Reading a nanobody interface on salmon louse MMP9, one swap at a time

The target is MMP9 from the salmon louse, *Lepeophtheirus salmonis*, a member of the matrix metalloproteinase family. The binder is a nanobody, a single antibody domain that reaches its target mainly through three loops, CDR1 to CDR3. Every structure and every outcome here is computed by a prediction model, and none has been tested at the bench. Numbers run sequentially along each chain as shown, so they are not standard antibody numbers.

Target sequence: MKTFLIATLLVAQYASSVLGCQTTTGENCIFPFTYREMTFSKCSKADYDKYWCATSVNSDGSFKTFGDCNSNCPMEIHSPTKECLTVGGIPCQFPFSYNGNTYSKCTSADNNGVKWCPINKYPGSSEAYHYEECNMTSQCEA

Starting design: DVQLVESGGGLVQPGGSLRLSCAASESKDYLYLMAWYRQGPGEQRELVAVIMMADRITYADSVKGRFTISRDNAKNMVYLLMSNLRPEDTAVYYCNRRGFKPWGQGTQVTVSS

The two are predicted to dock like this:
């Protein structure tokens, strides 16, 4: 009975590795990891043209090393035909507050005509702290 | 507060080359998206080139095959090598991390005979 419980815990941790969620060079993906203060439980295309994951993390959970995910990994999929994405492929977070105004779309406010959105917000708040240019070929005008 | 300083602009003849440099203050994450923008007379600021994680690179169609973006993370530098320059490339060029303020002063490129 105790040996079965230990094996169950090891299988759960090992099953995450053994389910083939590794990089294309054979390193295990580590979840969760953080990047730009966003938390990821899947491979992501954030700021990259391929799905990637952390292969090591710092003590605060931020990624330290990374690699390209193999095809068996869980993927965080975002569609530019259904979502407003930034130029880095990260979903815009709406609504948000900026200088006393509330926005439900990308804005060029204070940015010399370049439209932008937040990529994260403080928990439970419309206030944001990281921003990026909107990819206006994605679904930003709806 | 990250500061961005563009340099390397100047007057050049059509068909000429320039190498622009962007010096960034200390950066913690070299996986940040970095980009070059330009603003021509009477025009809005437009994206020219982007460099991302693992040196993923995209270019505006108007500069593809003529411009090359690169970076040196050890020096906190981003570069734009511009070749086969044309009069329509005349603009103030800006580097930026996220396409969001603050913006540097930019560097003027003038392509004229």
């Amino acid at each position: 009975m105790k040996t079965f419980l230990i094996a169950t815990l090891l299988v759960a941790q090992y099953a995450s590795s053994v389910l083939g969620c590794q990089t294309t060079t054979g390193e295990n993906c580590i979840f969760p990891f953080t990047y730009r203060e966003m938390t990821f439980s899947k491979c992501s295309k954030a700021d990259y043209d391929k799905y990637w994951c952390a292969t090591s993390v710092n003590s605060d959970g931020s990624f330290k090393t990374f690699g390209d995910c193999n095809s068996n990994c869980p993927m965080e999929i975002h569609s530019p035909t259904k979502e407003c994405l930034t130029v880095g492929g990260i979903p815009c977070q709406f609504p948000f507050s900026y200088n006393g105004n509330t926005y439900s779309k990308c804005t060029s406010a204070d940015n010399n005509g370049v439209k932008w959105c937040p990529i994260n917000k403080y928990p439970g708040s419309s206030e944001a702290y990281h921003y990026e240019e909107c990819n206006m070929t994605s679904q930003c005008e709806a | 507060d990250v500061q961005l300083v563009e340099s390397g602009g100047g007057l050049v003849q059509p068909g000429g080359s320039l190498r622009l440099s962007c010096a960034a203050s200390e950066s913690k994450d070299y996986l940040y998206l970095m980009a070059w923008y330009r603003q021509g007379p009477g025009e809005q600021r437009e994206l020219v080139a982007v460099i991302m994680m693992a040196d993923r690179i995209t270019y505006a169609d108007s500069v593809k095959g003529r411009f090359t973006i690169s970076r040196d993370n050890a020096k906190n530098m981003v570069y734009l090598l511009m070749s086969n320059l044309r009069p329509e490339d005349t603009a103030v060029y800006y580097c930026n991390r996220r396409g969001f303020k603050p913006w540097g002063q930019g560097t003027q490129v003038t392509v004229s005979s």

In the modelled complex, CDR1 places Leu31 on target Tyr35, Phe63 and Phe66. In CDR2, Met53 sits on target Tyr48, Trp52 and Phe66, while Arg56 forms a salt bridge with target Asp49. In CDR3, Phe100 rests on target Trp116 and Tyr131, and Arg98 lies by target Arg36 and Glu132. Framework residues Tyr37, Arg45 and Trp103 add contacts at the edge. Each variant below changes the best design so far, and each invites a guess before you read on.

1. Take Y32W, in CDR1. The binder's Tyr32 makes only slight contact with target Tyr35. What would a larger aromatic ring do here? The prediction calls it level, so the starting design stays the best design so far. Trp32 does reach target Tyr35, Phe63 and Phe66, but Arg45 loses target Val114 and Met52 trades target Asp47 for Asp49. The gains and losses may roughly cancel.

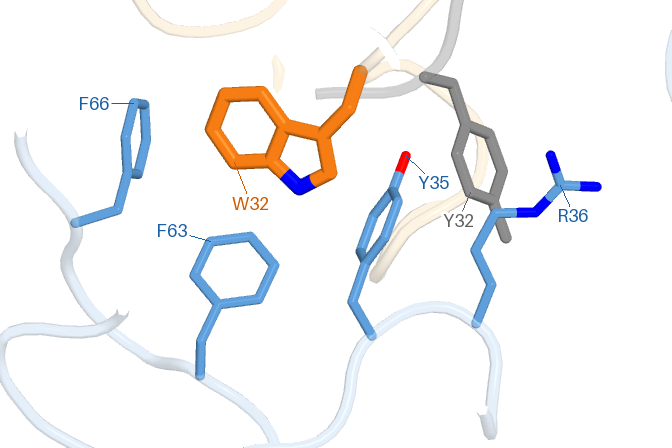
Close-up of Y32W beside target Tyr35, Arg36, Phe63 and Phe66, with the old side chain gray, the new one orange and the target's residues blue. Dashes in these pictures mark polar contacts in a single prediction; the discussion ignores those that don't recur across predictions.

2. Now two CDR3 swaps together, F100G and K101R. Phe100 lies against target Trp116 and Tyr131; Lys101 hydrogen-bonds to target Tyr98 and sits against Asp110. Can the loop do without the ring if the positive charge next door is kept? This variant is predicted to weaken binding by a wide margin, and the starting design is kept. The model settles on no reliable placement, so there are no new contacts to read. Loss of the aromatic ring may contribute, though the pair cannot be separated.

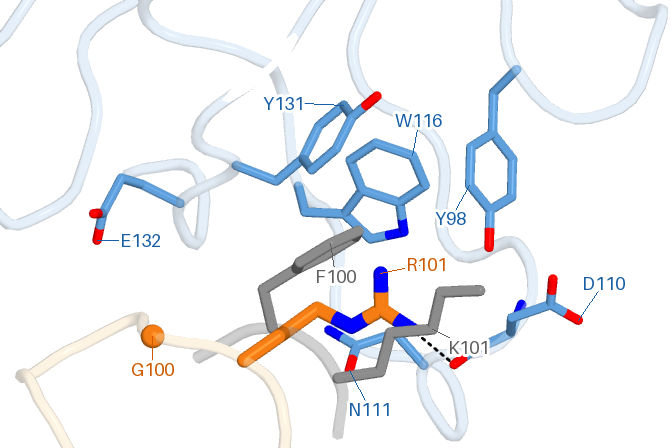
Close-up of F100G and K101R near target Tyr98, Asp110, Asn111, Trp116, Tyr131 and Glu132.

3. What if position 100 keeps a ring, and a larger one, while its neighbor turns greasy? The swaps are R98V and F100W. Arg98 sits against target Arg36 and Glu132, with a like charge close to Arg36, and its backbone pairs with target Glu133. Phe100 is on Trp116 and Tyr131 as before. The variant comes out far behind in the prediction and is not carried forward. Again no dependable pose emerges. Valine offers no polar group to the charged residues around it, which may matter, but the two swaps share the result.

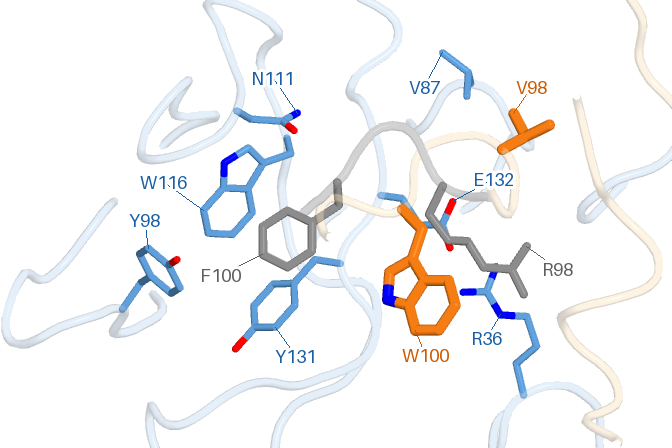
Close-up of R98V and F100W near target Arg36, Val87, Tyr98, Asn111, Trp116, Tyr131 and Glu132.

4. Consider L33W in CDR1 with R98Y in CDR3. Leu33 only grazes target Asp47, Val87 and Gly88, while Arg98 has the contacts just described. Do two aromatic side chains suit this stretch? Together they make a poorer predicted binder, and the starting design remains in place. The model gives no trustworthy contacts for either one. Crowding by the bulky tryptophan is possible, but nothing here isolates it.

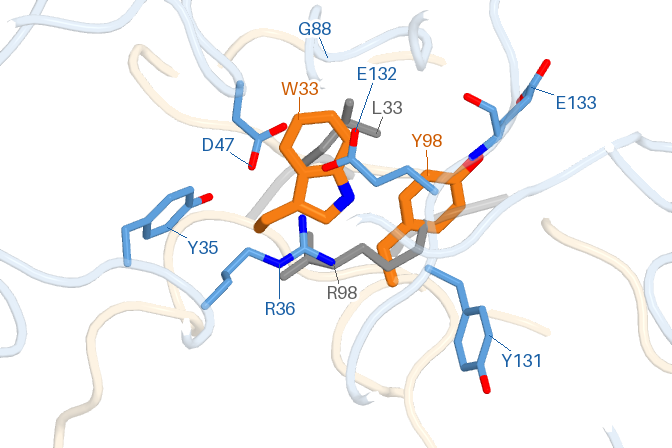
Close-up of L33W and R98Y near target Tyr35, Arg36, Asp47, Gly88, Tyr131, Glu132 and Glu133.

5. A54L is a single swap in CDR2. Ala54 touches target Tyr48 and nothing else. Would a larger greasy side chain find more to hold? It does find more, yet the swap is predicted to impair binding, so alanine stays. Leu54 meets target Tyr48, Phe66 and Gly67, and Met53 adds Phe63. The contacts do not explain the drop; the extra bulk may carry a cost that they fail to show.

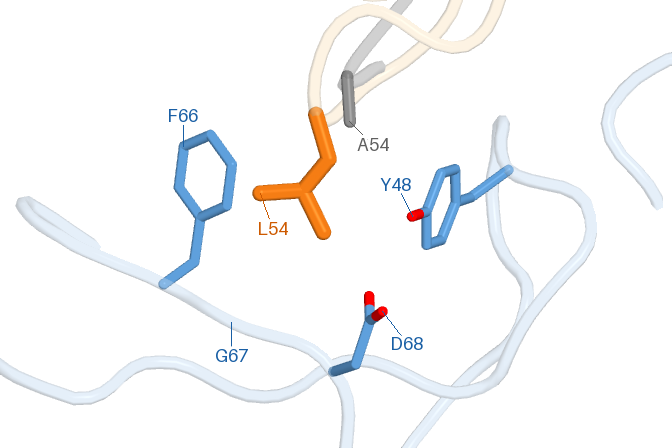
Close-up of A54L near target Tyr48, Phe66, Gly67 and Asp68.

6. Next come A54V, a smaller enlargement at the same CDR2 position, and F100L, which replaces the CDR3 ring with a greasy but non-aromatic side chain. Ala54 still touches target Tyr48, and Phe100 still lies on Trp116 and Tyr131. Is greasiness enough at position 100? The pair is predicted to weaken binding severely, and neither swap is kept. With no settled pose, the contacts cannot say why. Leucine's lack of a ring to set against two aromatic residues is one plausible factor.

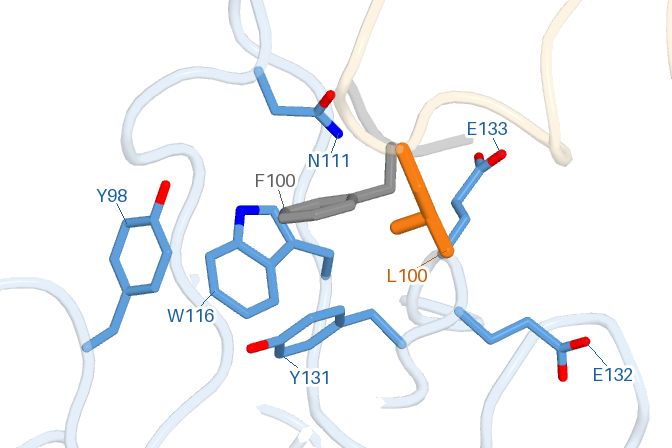
Close-up of F100L near target Tyr98, Asn111, Trp116, Tyr131, Glu132 and Glu133.

7. M52R puts a positive charge in CDR2, where Met52 rests against target Asp47. How does the long, flexible methionine compare with arginine? The arginine variant is a better predicted binder and becomes the best design so far. Arg52 stays on target Asp47 and also reaches Tyr48, while Met53 picks up Asp47 and Phe63. Attraction between arginine's positive charge and the aspartate's negative one is a likely reason.

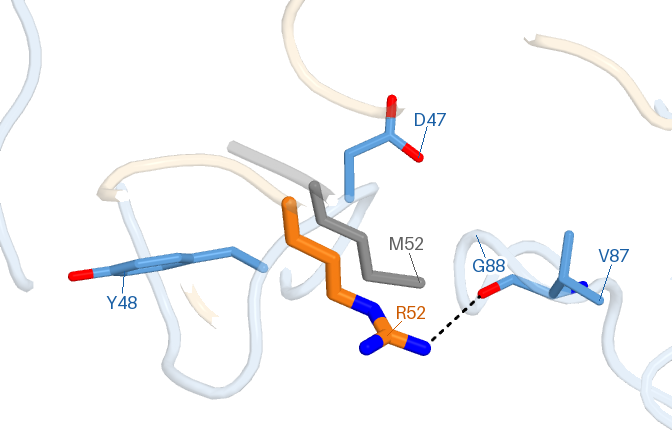
Close-up of M52R near target Asp47, Tyr48, Val87 and Gly88.

8. With Arg52 in place, two CDR1 swaps arrive together: D29E and L33P. Asp29 sits on target Tyr35 and its side chain hydrogen-bonds to the backbone of Arg36; Leu33 lies on Asp47. Glutamate keeps the acid but is longer, and proline stiffens the chain. Does the loop tolerate both? The variant falls far behind in the prediction, and the Arg52 design is retained. Glu29 has no lasting target contact, Pro33 still meets Asp47, and Met53 loses its backbone pairing with Asp47. Glutamate's extra length may misplace the acid, but proline could be equally to blame.

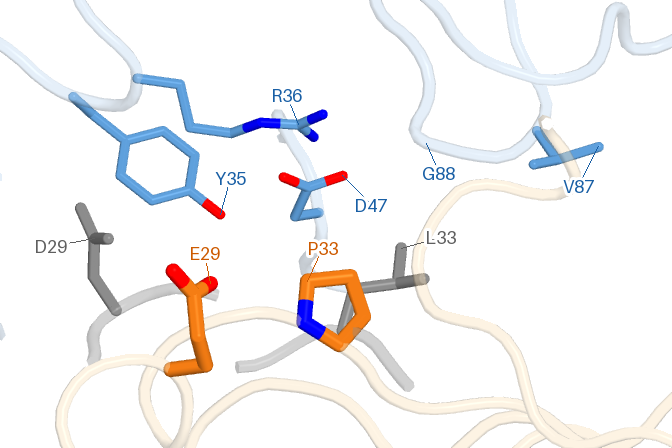
Close-up of D29E and L33P near target Tyr35, Arg36, Asp47, Val87 and Gly88.

9. R98H and F100W revisit CDR3. In the current model Arg98 holds target Glu133 only through its backbone, and Phe100 lies on Trp116 and Tyr131. Does histidine make a good partner for the larger ring? This pair is predicted to strengthen binding, and both swaps are carried forward. His98 hydrogen-bonds to target Arg36 and Asp47, sits against Glu132 and keeps the backbone pairing. Trp100 holds Trp116 and Tyr131 and adds Tyr98 and Asn111. A polar ring at 98 and a wider aromatic surface at 100 may both help, in shares unknown.

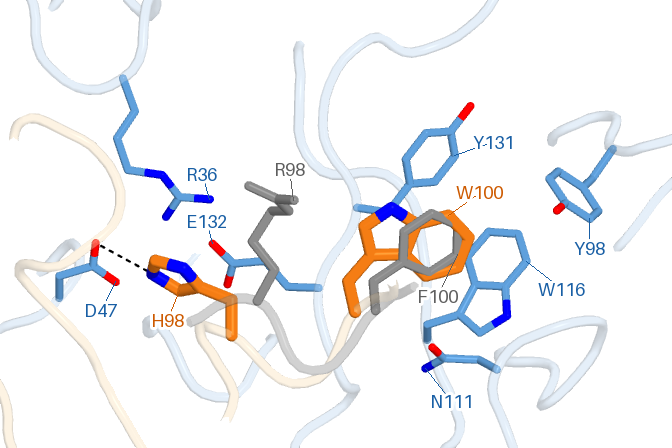
Close-up of R98H and F100W near target Arg36, Asp47, Tyr98, Asn111, Trp116, Tyr131 and Glu132.

10. I57T and K101H come next. Ile57, in CDR2, has no steady target contact. Lys101, in CDR3, hydrogen-bonds to target Tyr98 with its side chain and to Asn111 with its backbone. Is it wise to disturb two hydrogen bonds? The variant comes out ahead in the prediction, so both swaps join the best design so far. Thr57 still touches nothing, and His101 hydrogen-bonds to the backbone of target Asp110. Nearby, Tyr37 gains Val114, Gln44 gains Gly113, and Arg45 pairs with Asn112 through the backbone. Those framework gains may account for the benefit, but neither swap can claim it alone.

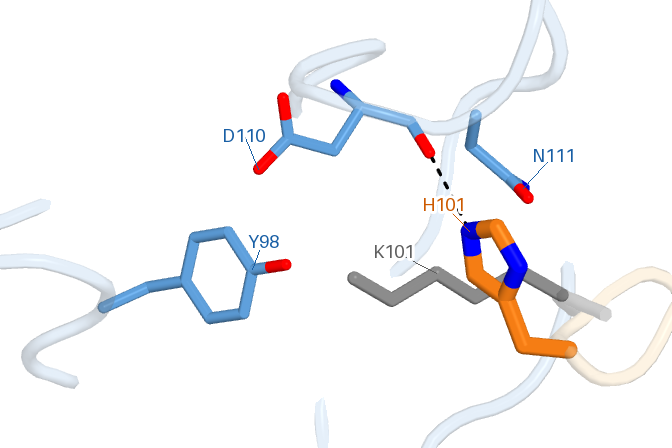
Close-up of K101H near target Tyr98, Asp110 and Asn111.

11. R56N tests the CDR2 salt bridge. Arg56 pairs with target Asp49 and lies on Tyr48, though it also has a like charge, Lys50, nearby. Can a shorter, neutral, polar side chain do the job? Asparagine is predicted to weaken binding, and arginine stays. Asn56 still hydrogen-bonds to target Asp49 but loses Tyr48, and Arg52 drops its hydrogen bond to the backbone of Val87. Loss of the charge pairing is the likely reason.

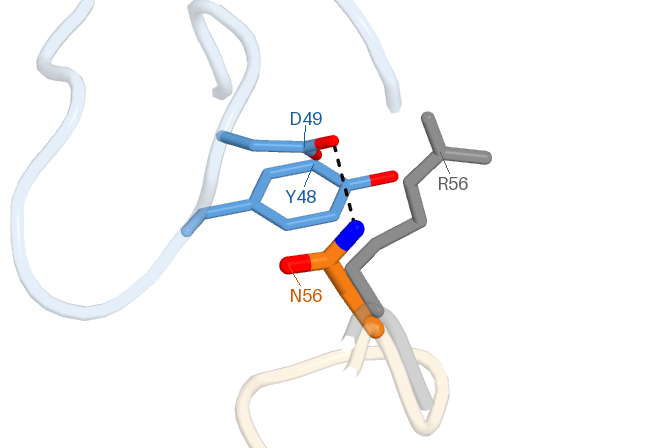
Close-up of R56N near target Tyr48 and Asp49.

12. H98I is a swap on its own in CDR3. His98 hydrogen-bonds to target Arg36 and Asp47 and sits against Glu132. What does a purely greasy side chain do among these charges? It is a far poorer predicted binder, and histidine is kept. No reliable pose remains to inspect, but isoleucine cannot make the side-chain hydrogen bonds that histidine makes, which probably matters.

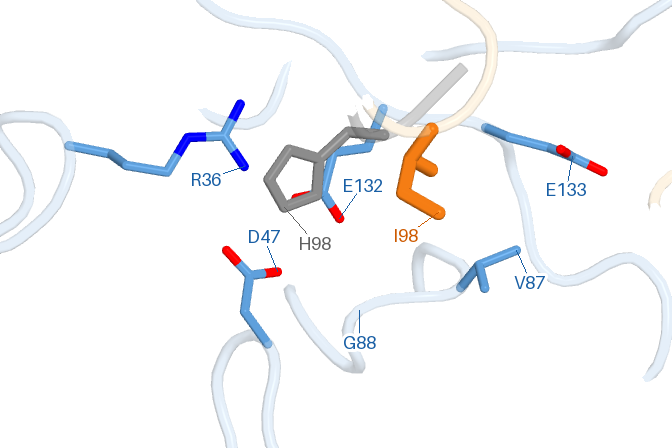
Close-up of H98I near target Arg36, Asp47, Val87, Gly88, Glu132 and Glu133.

13. L33H brings a polar ring to CDR1, where Leu33 lies on target Asp47. Might a new hydrogen bond pay off? The prediction sees no real difference, and leucine stays. His33 keeps Asp47 and hydrogen-bonds to the backbone of target Val87, but Arg52 gives up its own bond to that same backbone. One bond seems to have replaced another.

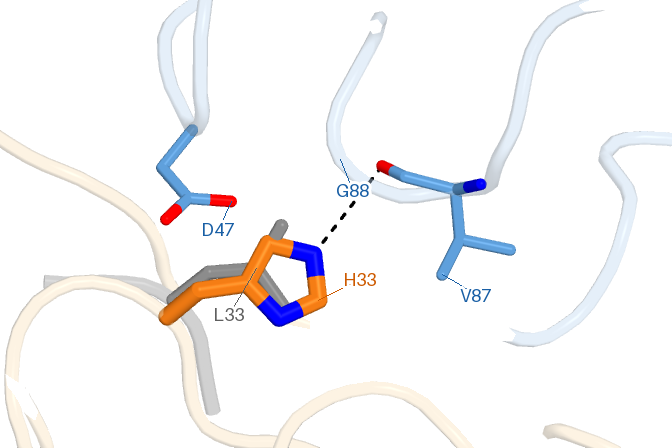
Close-up of L33H near target Asp47, Val87 and Gly88.

14. H98G and W100F trim CDR3 at two places. His98 has its polar contacts with target Arg36 and Asp47, and Trp100 spans Tyr98, Asn111, Trp116 and Tyr131. How much depends on these side chains? The variant is predicted to impair binding heavily, and neither swap is kept. Gly98 retains only the backbone pairing with Glu133, and Phe100 retains only Trp116 and Tyr131. The framework contacts with Asn112, Gly113 and Val114 also go. Less side chain means less to hold with, though the blame cannot be divided.

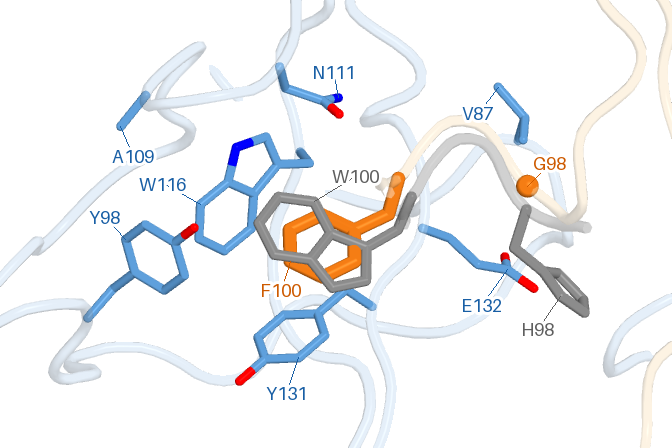
Close-up of H98G and W100F near target Val87, Tyr98, Ala109, Asn111, Trp116, Tyr131 and Glu132.

15. Y32F removes a single hydroxyl group from CDR1. Tyr32 now sits on target Tyr35 and Phe63. Can so small a trim matter? It comes out far behind in the prediction, and tyrosine remains. Phe32 sits on target Tyr35 and Arg36 instead, Met53 loses its backbone pairing with Asp47, and His98 loses Asp47 altogether. The contacts show a wider disturbance but not why one hydroxyl would cause it.

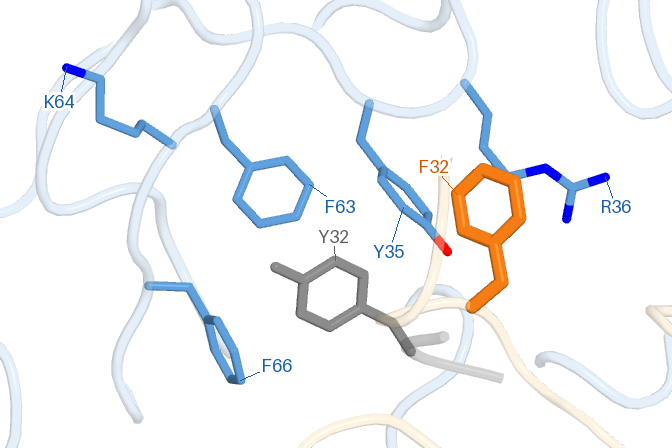
Close-up of Y32F near target Tyr35, Arg36, Phe63, Lys64 and Phe66.

The best design overall is therefore the one carrying M52R, R98H, F100W, I57T and K101H. It is predicted to bind far better than the starting design.

Final design: DVQLVESGGGLVQPGGSLRLSCAASESKDYLYLMAWYRQGPGEQRELVAVIRMADRTTYADSVKGRFTISRDNAKNMVYLLMSNLRPEDTAVYYCNRHGWHPWGQGTQVTVSS

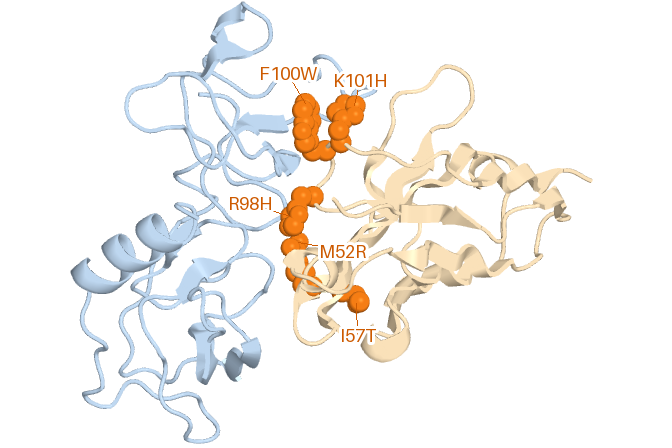
The whole final complex, with the target pale blue, the binder pale orange and the side chains that differ from the start shown as orange spheres.

What does this target seem to want? At position 100, the predictions favor an aromatic side chain against target Trp116 and Tyr131. Tryptophan does well beside His98 but did not rescue the pairing with Val98, and glycine and leucine appear only in failing pairs. At 98, they favor histidine, which can bond to target Arg36 and Asp47. Isoleucine fails there by itself, while valine, tyrosine and glycine fail in company.

In CDR2, they favor arginine at 52 near target Asp47 and at 56 against Asp49, with a small alanine at 54. In CDR1, tyrosine at 32 is preferred to phenylalanine, whereas tryptophan was neutral in the starting design. Position 33 accepts leucine or histidine; tryptophan and proline there are doubtful, having been tried only alongside other swaps. The benefit of His101 and Thr57 remains shared.

The broad lesson is to match charge and polarity around target Arg36, Asp47 and Asp49, offer a ring to Trp116 and Tyr131, and be wary of greasy side chains at 98 or extra bulk at 54. More contacts alone did not guarantee a better prediction.